# Tuning a nanobody against a ribonuclease P protein

The target is the ribonuclease P protein component from Candidatus Woesebacteria, or possibly one domain of it: MFARKFSIPRKEFTPIKKEGKLVQNNSFGALIRKREMLGNPRFSVVISNKVMKLSTHRNRIRRSFRDTLRRNWKKVDDGLDMIFLVKPGIEKLPVSEIMKEIEVFIDEKAYQKTSTKS

The starting binder is a nanobody (VHH) of 121 residues: QVQLVETGGGSVQAGDSLTLSCAASERTDFVYTMGWYRQVPGKEREPVAALEIYGGDTNYADSVEGRFTISRDNAKNTMYLRMSSLKPEDTAVYYCAADLFDPNLRDPAYWGQGTQVTVSS

Predicted starting complex, target first:
């Protein structure tokens, strides 16, 4: 679970589902929504029991996201909400590979702060 | 985003069968639930059937259970609704729908344009 200031409130899930842009790789997708009110980026991870039946696998995947996002949240633009959607098969990857995929996603596909205008 | 396109609608006689298809855009491997709603003019859309993509579990409205079958072709990213023993009260616009979270498809995130099904007495 993310610290409260980095967590998406449950009531926000429906607006994010309808307004957000879906971006994905082979292991997961993310719904990304820019809020009107800026502030820290916020995160949530969705893992359905139907996608991943073993709770130990789900907990390992949640921890991998939490640890990686805690280390990298400053790269994510202010005011973004990201709901990660886990796909079947991610549980077959070692934790180090899962964390690497999240880092690459943040660096290449998620918004990130820049020091200069383009 | 995800685009859903329905095909297979048409006019048939009571007792006939009809199969609807819903093709999804290339970017559909995120979807957890797909299904069908229908709408009679002047009424709200109502759920017909839902399929959980990764588990294969299905749900049907009481009015169609035993007569309609939802299925999916994973290779073609296409969902089907086989409607058997059609009745005049099945006349409606049928919508393909998809969602990211809810296995019961109560508030779908994505909708198709709809296809008309008309069942004559």
């Amino acid at each position: 679970m993310f610290a409260r200031k980095f967590s998406i409130p449950r009531k926000e899930f429906t607006p994010i589902k309808k307004e957000g842009k879906l971006v994905q790789n082979n292991s997961f997708g993310a719904l990304i929504r820019k809020r009107e009110m800026l502030g820290n980026p916020r995160f949530s991870v969705v893992i359905s029991n139907k996608v991943m039946k073993l709770s130990t696998h789900r907990n390992r995947i949640r921890r991998s996201f939490r640890d990686t996002l805690r280390r990298n949240w400053k790269k994510v633009d202010d005011g973004l909400d990201m709901i990660f959607l886990v796909k079947p098969g991610i549980e077959k990857l070692p934790v180090s590979e899962i964390m690497k995929e999240i880092e690459v996603f943040i660096d290449e596909k998620a918004y990130q702060k820049t020091s200069t205008k383009s | 985003q995800v685009q859903l396109v329905e095909t297979g609608g048409g006019s048939v006689q009571a007792g006939d069968s009809l199969t609807l298809s819903c093709a999804a855009s290339e970017r559909t491997d995120f979807v957890y639930t797909m299904g069908w709603y229908r709408q009679v003019p002047g009424k709200e859309r109502e759920p017909v059937a839902a399929l959980e993509i990764y588990g294969g579990d299905t749900n049907y409205a009481d009015s169609v259970e035993g007569r309609f079958t939802i299925s999916r072709d994973n290779a073609k990213n296409t969902m089907y609704l086989r409607m058997s023993s059609l009745k005049p009260e099945d006349t409606a616009v049928y919508y393909c729908a998809a969602d990211l979270f809810d296995p019961n498809l109560r508030d779908p995130a994505y909708w198709g344009q709809g296809t008309q099904v008309t069942v004559s007495s």

The target's site includes strand residues such as L22, Q24, L31, V46, I83 and L85, a helical stretch with F13, K17 and K18, and loops bearing S48, K50, V51, K87 and P88. The nanobody reaches it mainly through its three binding loops, CDR1, CDR2 and CDR3. Residues are numbered sequentially along each chain, without an antibody numbering scheme.

All structures and binding effects here come from computation, not from measurement. Each mutant makes one replacement in the working design, the best binder so far, and is compared with it.

## 1. Y54L

What happens when leucine takes the place of tyrosine in CDR2? Y54L is predicted to be tolerated. Both side chains rest against the target's V51 and P88, which suggests that this nonpolar patch does not require an aromatic ring. The working design keeps Y54.

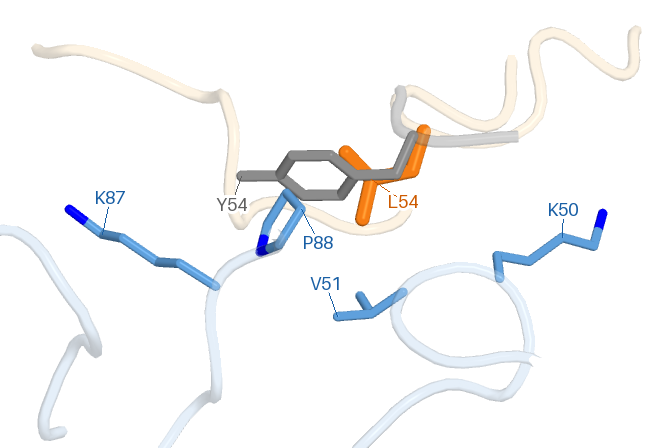
Y54L beside target residues K50, V51, K87 and P88, with the old side chain in gray, the new one in orange and the target's residues in blue. The close-ups each come from a single predicted structure, whose polar contacts are dashed; the description keeps to bonds found in a majority of the models.

## 2. A109V

How does a branched side chain fare at CDR3 position 109? A109V ranks about level with the working design. Valine meets the target's K17 as alanine does, while binder D29 loses its salt bridge to target K87 and binder D99 no longer packs against K17. A109 stays.

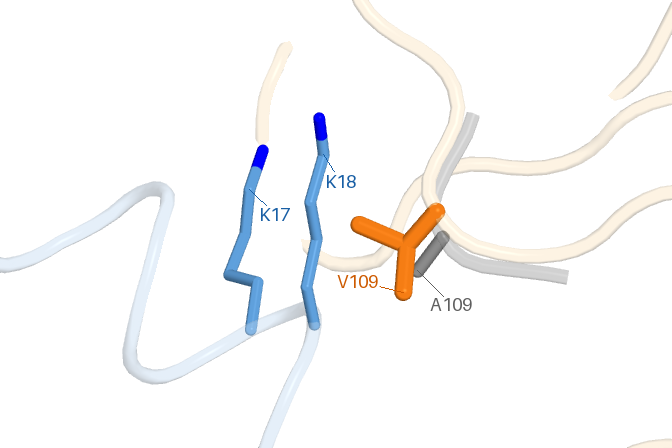
A109V with the target's K17 and K18.

## 3. Y32D

What does aspartate do in place of this CDR1 tyrosine? Y32D is computed to be unfavorable. Y32 lies against the target's S48 and V51, and the mutant has no reliable modelled pose. Burying a carboxylate beside valine may be costly, even on a lysine-rich target. The replacement is dropped.

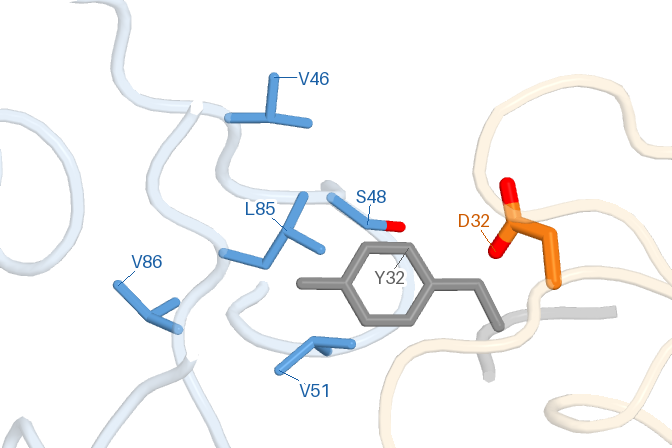
Y32D near target residues V46, S48, V51 and L85.

## 4. F101Q

How does the binder respond to glutamine at CDR3 position 101? The F101Q mutant is expected to be a weaker binder. F101 nestles among the target's F13, K17, V46, I83 and L85, a largely hydrophobic pocket. The mutant cannot be placed with confidence, plausibly because an amide finds few hydrogen-bond partners there. F101 remains.

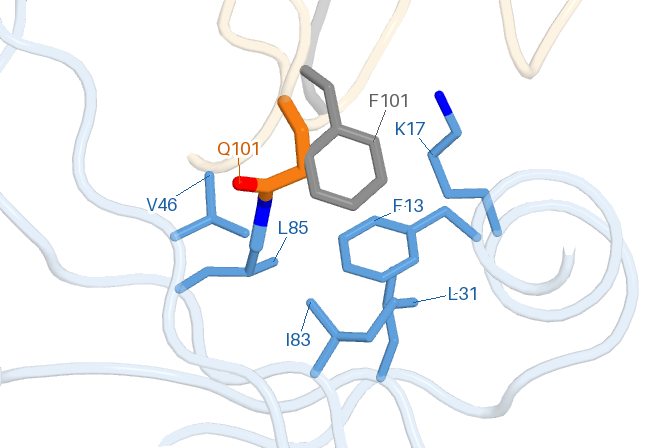
F101Q among the target's F13, K17, L31, V46, I83 and L85.

## 5. Y54H

What about histidine at position 54? Y54H scores above the working design and is carried forward. The smaller ring keeps tyrosine's contacts with target V51 and P88 and also touches K50. In CDR1, binder E26 and the backbone of R27 gain hydrogen bonds to target Q24, and R27 gains one to N26. Some of the benefit may therefore arise away from the histidine.

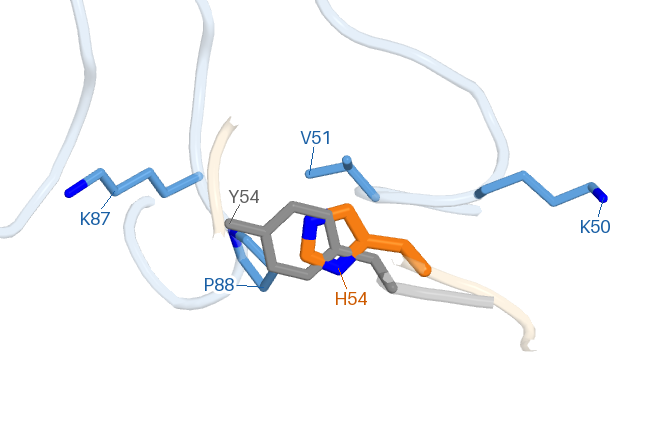
Y54H with target residues K50, V51, K87 and P88.

## 6. D29N

What follows from turning a CDR1 aspartate into its amide? D29N is computed to make little difference. D29 packs against the target's K87 and forms a salt bridge with it, whereas asparagine keeps only the packing. The charge pair seems to contribute little, as is common where water competes for both partners. D29 stays.

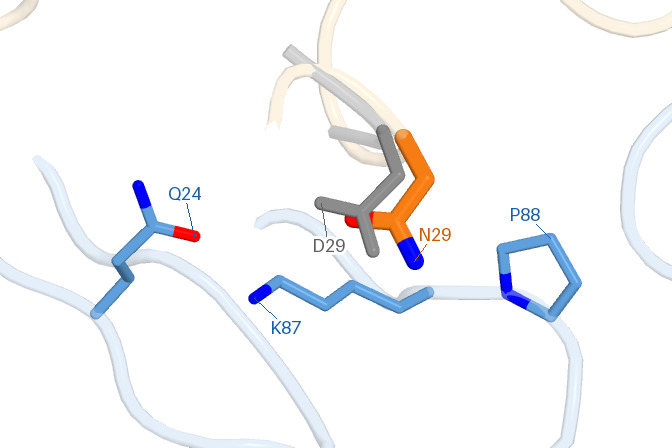
D29N near the target's Q24, K87 and P88.

## 7. F30Q

How does glutamine fare at CDR1 position 30? F30Q is predicted to be severely damaging. In the working design, F30 covers the target's L22, Q24, L85 and K87, but the mutant yields no trustworthy pose. The leucines probably need a nonpolar partner, so the replacement is discarded.

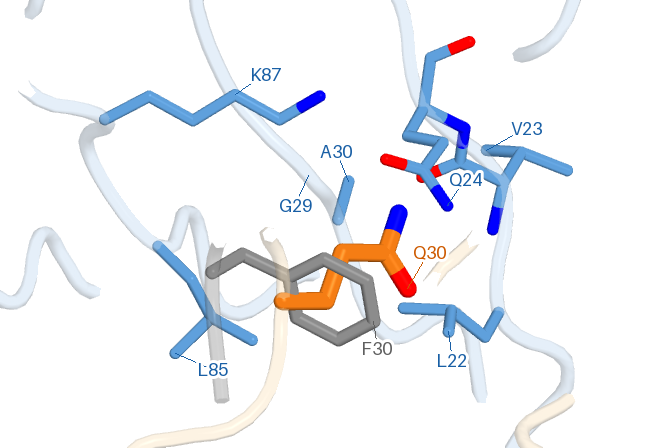
F30Q laid onto the earlier design's pose, near target residues L22, Q24, L85 and K87.

## 8. D29L

And leucine at position 29? D29L ranks lower and is set aside. Aspartate pairs with the target's K87, while the leucine mutant's placement is uncertain. Since neutral asparagine is tolerated, the likely problem is the loss of a polar group beside the lysine.

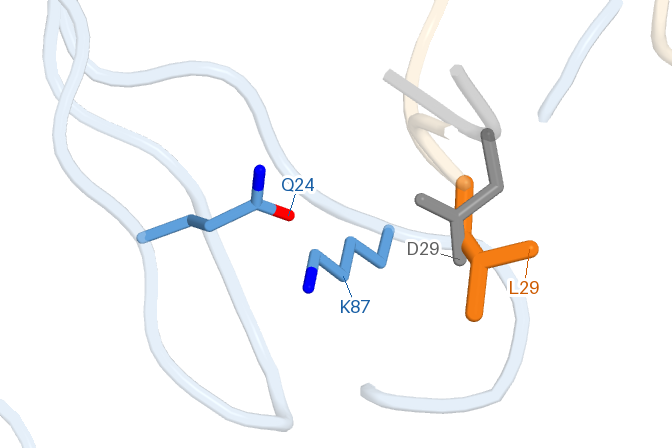
D29L with the target's Q24 and K87.

## 9. F30V

What does valine do at position 30? F30V is predicted to be advantageous and joins the working design. Valine retains the contacts with target L22, Q24 and L85 but gives up K87, and binder H54 loses touch with target K50. Fewer contacts do not explain a gain, though a compact hydrophobic group may sit more comfortably on this strand surface.

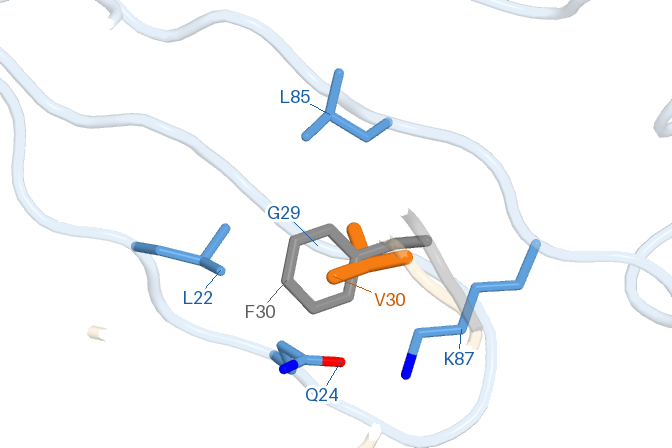
F30V against target residues L22, Q24, G29, L85 and K87.

## 10. D29N

With V30 next door, how does asparagine fare at position 29? D29N scores about the same as the working design. N29 packs against the target's K87 and now hydrogen-bonds to it, apparently an even trade for the salt bridge. The working design still carries D29.

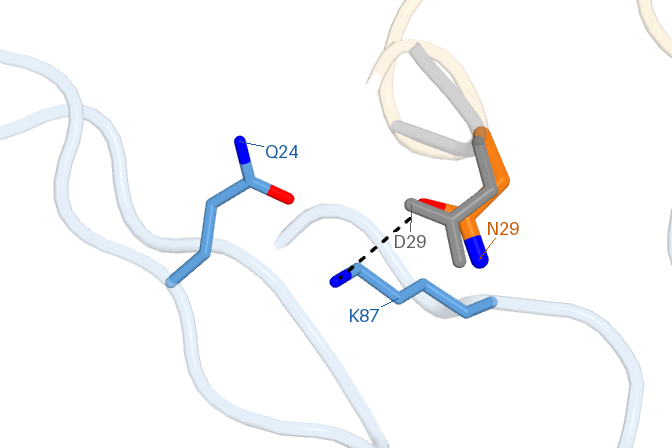
D29N beside the target's Q24 and K87.

## 11. L100F

What is the effect of an aromatic ring at CDR3 position 100? The L100F mutant is expected to be a stronger binder. Leucine touches the target's L31 and L85, and phenylalanine extends to L22 as well. Binder F101 loses contact with target L31 and V46, but broader coverage of the leucine cluster seems to outweigh that. F100 is adopted.

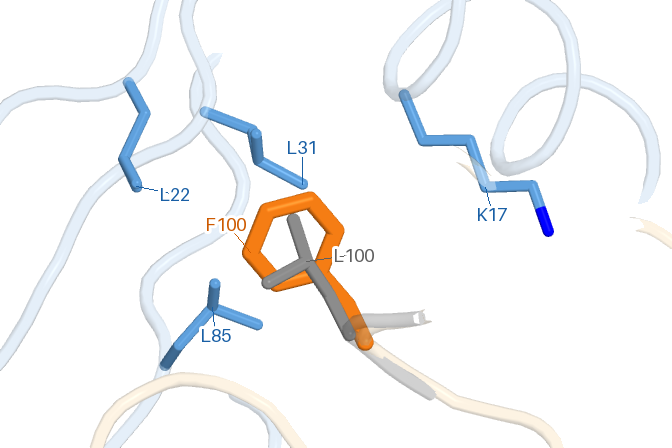
L100F with target residues K17, L22, L31 and L85.

## 12. D29N

How does asparagine at position 29 compare once F100 is present? Here D29N is computed to be favorable, and it enters the working design. As in mutant 10, it exchanges the salt bridge to target K87 for a hydrogen bond and keeps the packing. These contacts do not explain the different outcome, so the benefit may depend on the rest of the binder.

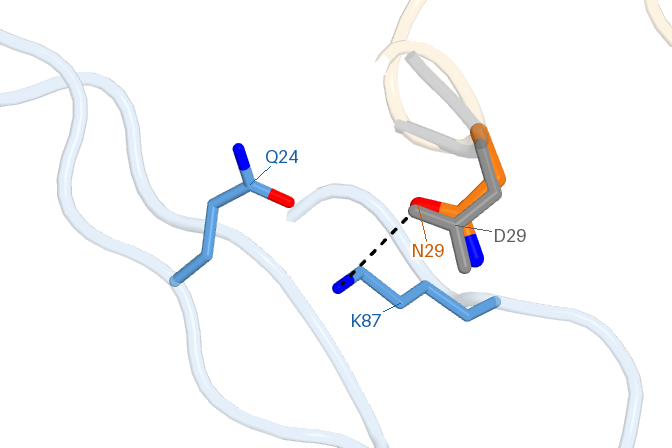
D29N shown with target residues Q24 and K87.

## 13. F100N

What happens with asparagine at position 100? F100N scores far below the working design. Phenylalanine spans the target's L22, L31 and L85, and without it no dependable pose emerges. A short, polar side chain presumably cannot cover a surface that accepts both leucine and phenylalanine. F100 is retained.

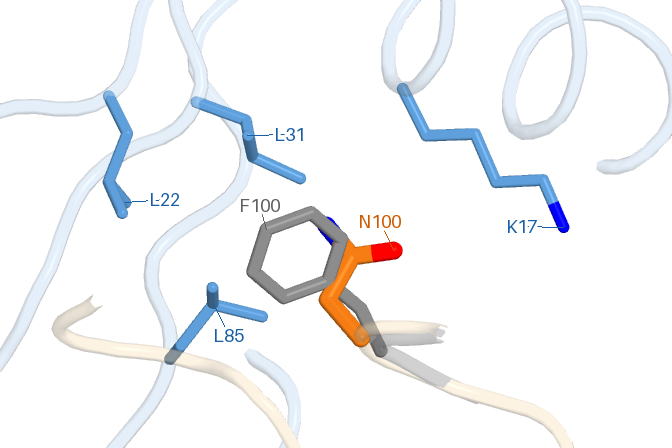
F100N laid onto the earlier design's pose, near the target's K17, L22, L31 and L85.

## 14. Y32F

What comes of removing the hydroxyl from Y32? Y32F leaves predicted binding essentially unchanged. Tyrosine now lies against the target's S48 and K50, and phenylalanine does the same, so the hydroxyl appears dispensable. The replacement is not taken up.

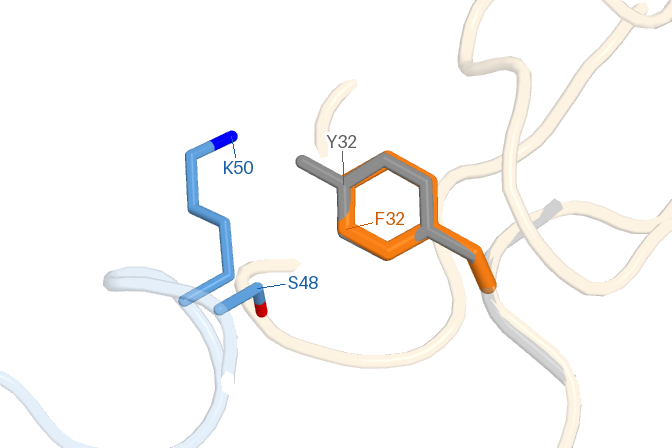
Y32F beside target residues S48 and K50.

## 15. Y32R

And arginine at position 32? Y32R ranks higher and becomes part of the working design. Where tyrosine packs against target S48 and K50, arginine only grazes S48. The hydrogen bonds from binder Q1 to the target's G20 backbone and from binder N29 to target K87 also disappear. The contacts offer no explanation for this gain.

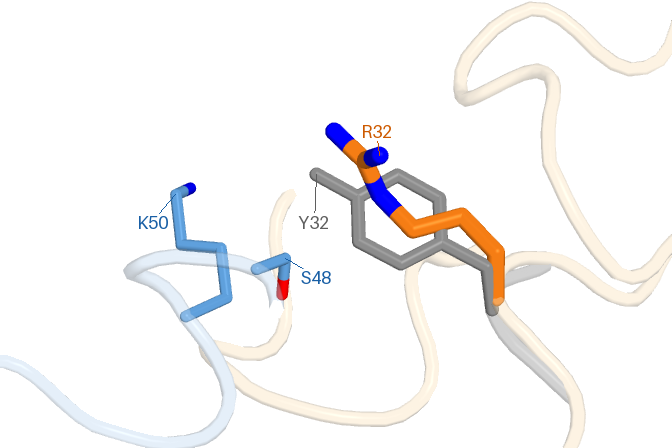
Y32R with the target's S48 and K50.

## 16. F101L

How does leucine fare at position 101? F101L is computed to be unfavorable. Phenylalanine now touches the target's F13, K17 and I83, while leucine keeps F13, picks up V46 and loses the others. Taken with F101Q, this suggests that the pocket needs a large ring as well as hydrophobicity. F101 stays.

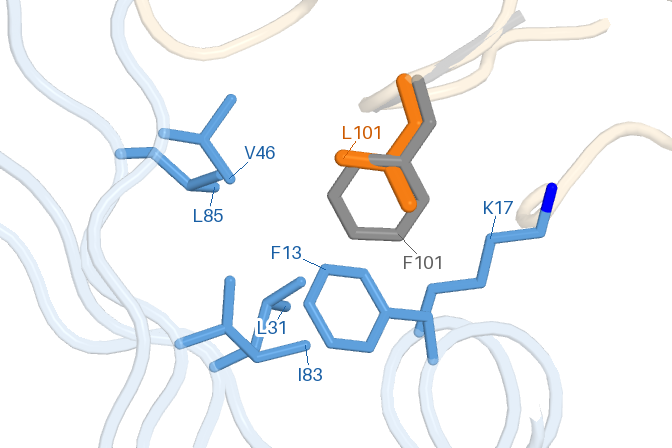
F101L among target residues F13, K17, L31, V46, I83 and L85.

## 17. A109I

What does isoleucine do at position 109? A109I is predicted to be damaging, so alanine remains. Isoleucine keeps the contact with target K17 and also reaches K18. With valine tolerated earlier, the extra bulk may crowd these lysines, which form salt bridges with binder D99 and D107.

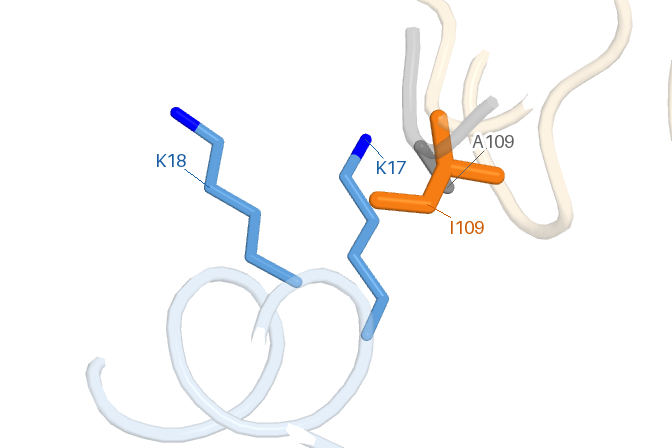
A109I beside the target's K17 and K18.

## 18. V30F

What if position 30 returns to phenylalanine? V30F scores below the working design, which keeps V30. Both side chains now touch the target's L22, Q24, L85 and K87. The mutant even gains a hydrogen bond from binder Q1 to the target's G20 backbone, and binder F100 reaches target K17. The contacts do not account for the decline, but it agrees with mutant 9 in favoring valine.

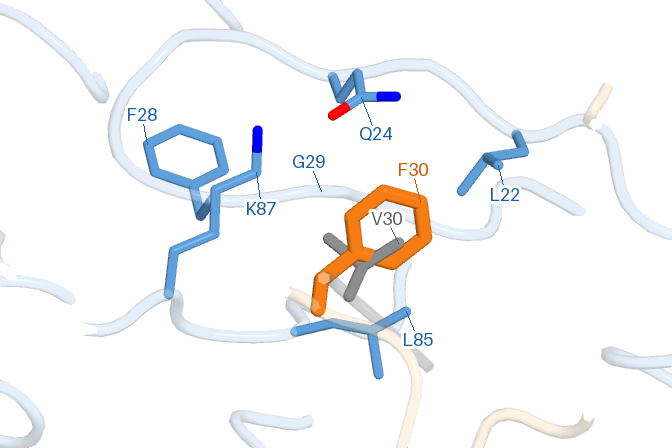
V30F against target residues L22, Q24, F28, G29, L85 and K87.

## The resulting design

The best design overall carries D29N, F30V, Y32R, Y54H and L100F: QVQLVETGGGSVQAGDSLTLSCAASERTNVVRTMGWYRQVPGKEREPVAALEIHGGDTNYADSVEGRFTISRDNAKNTMYLRMSSLKPEDTAVYYCAADFFDPNLRDPAYWGQGTQVTVSS

It is expected to be a much stronger binder than the starting nanobody, and its interface is modelled with confidence.

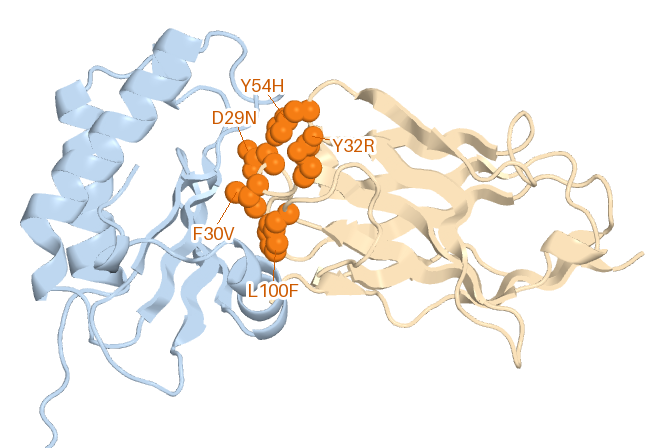
The whole final complex, with the target in pale blue, the binder in pale orange and the side chains that differ from the start as orange spheres.

## What this target wants

The predictions favor a hydrophobic center built from binder positions 30, 100 and 101. They prefer compact valine at 30, against target L22, Q24 and L85, and phenylalanine at both 100, over L22, L31 and L85, and 101, beside F13, K17 and I83. The amide side chains tried at these positions are all unfavorable, especially at 30 and 100.

Around that center, the predictions favor histidine at binder position 54, against target K50, V51 and P88, and a polar residue at 29 beside K87, with asparagine ahead only in one background. Arginine is preferred at 32, for reasons that remain unclear. Leucine at 29 or 101, aspartate at 32 and isoleucine at 109 are predicted to be worth avoiding.

The modelled rim also pairs binder E52 and D57 with target K50, D99 with K17, and D107 with K18, while binder E26 and R27 hydrogen-bond to the target's Q24 to N26 stretch. No mutant replaces these binder residues, so their individual importance is untested.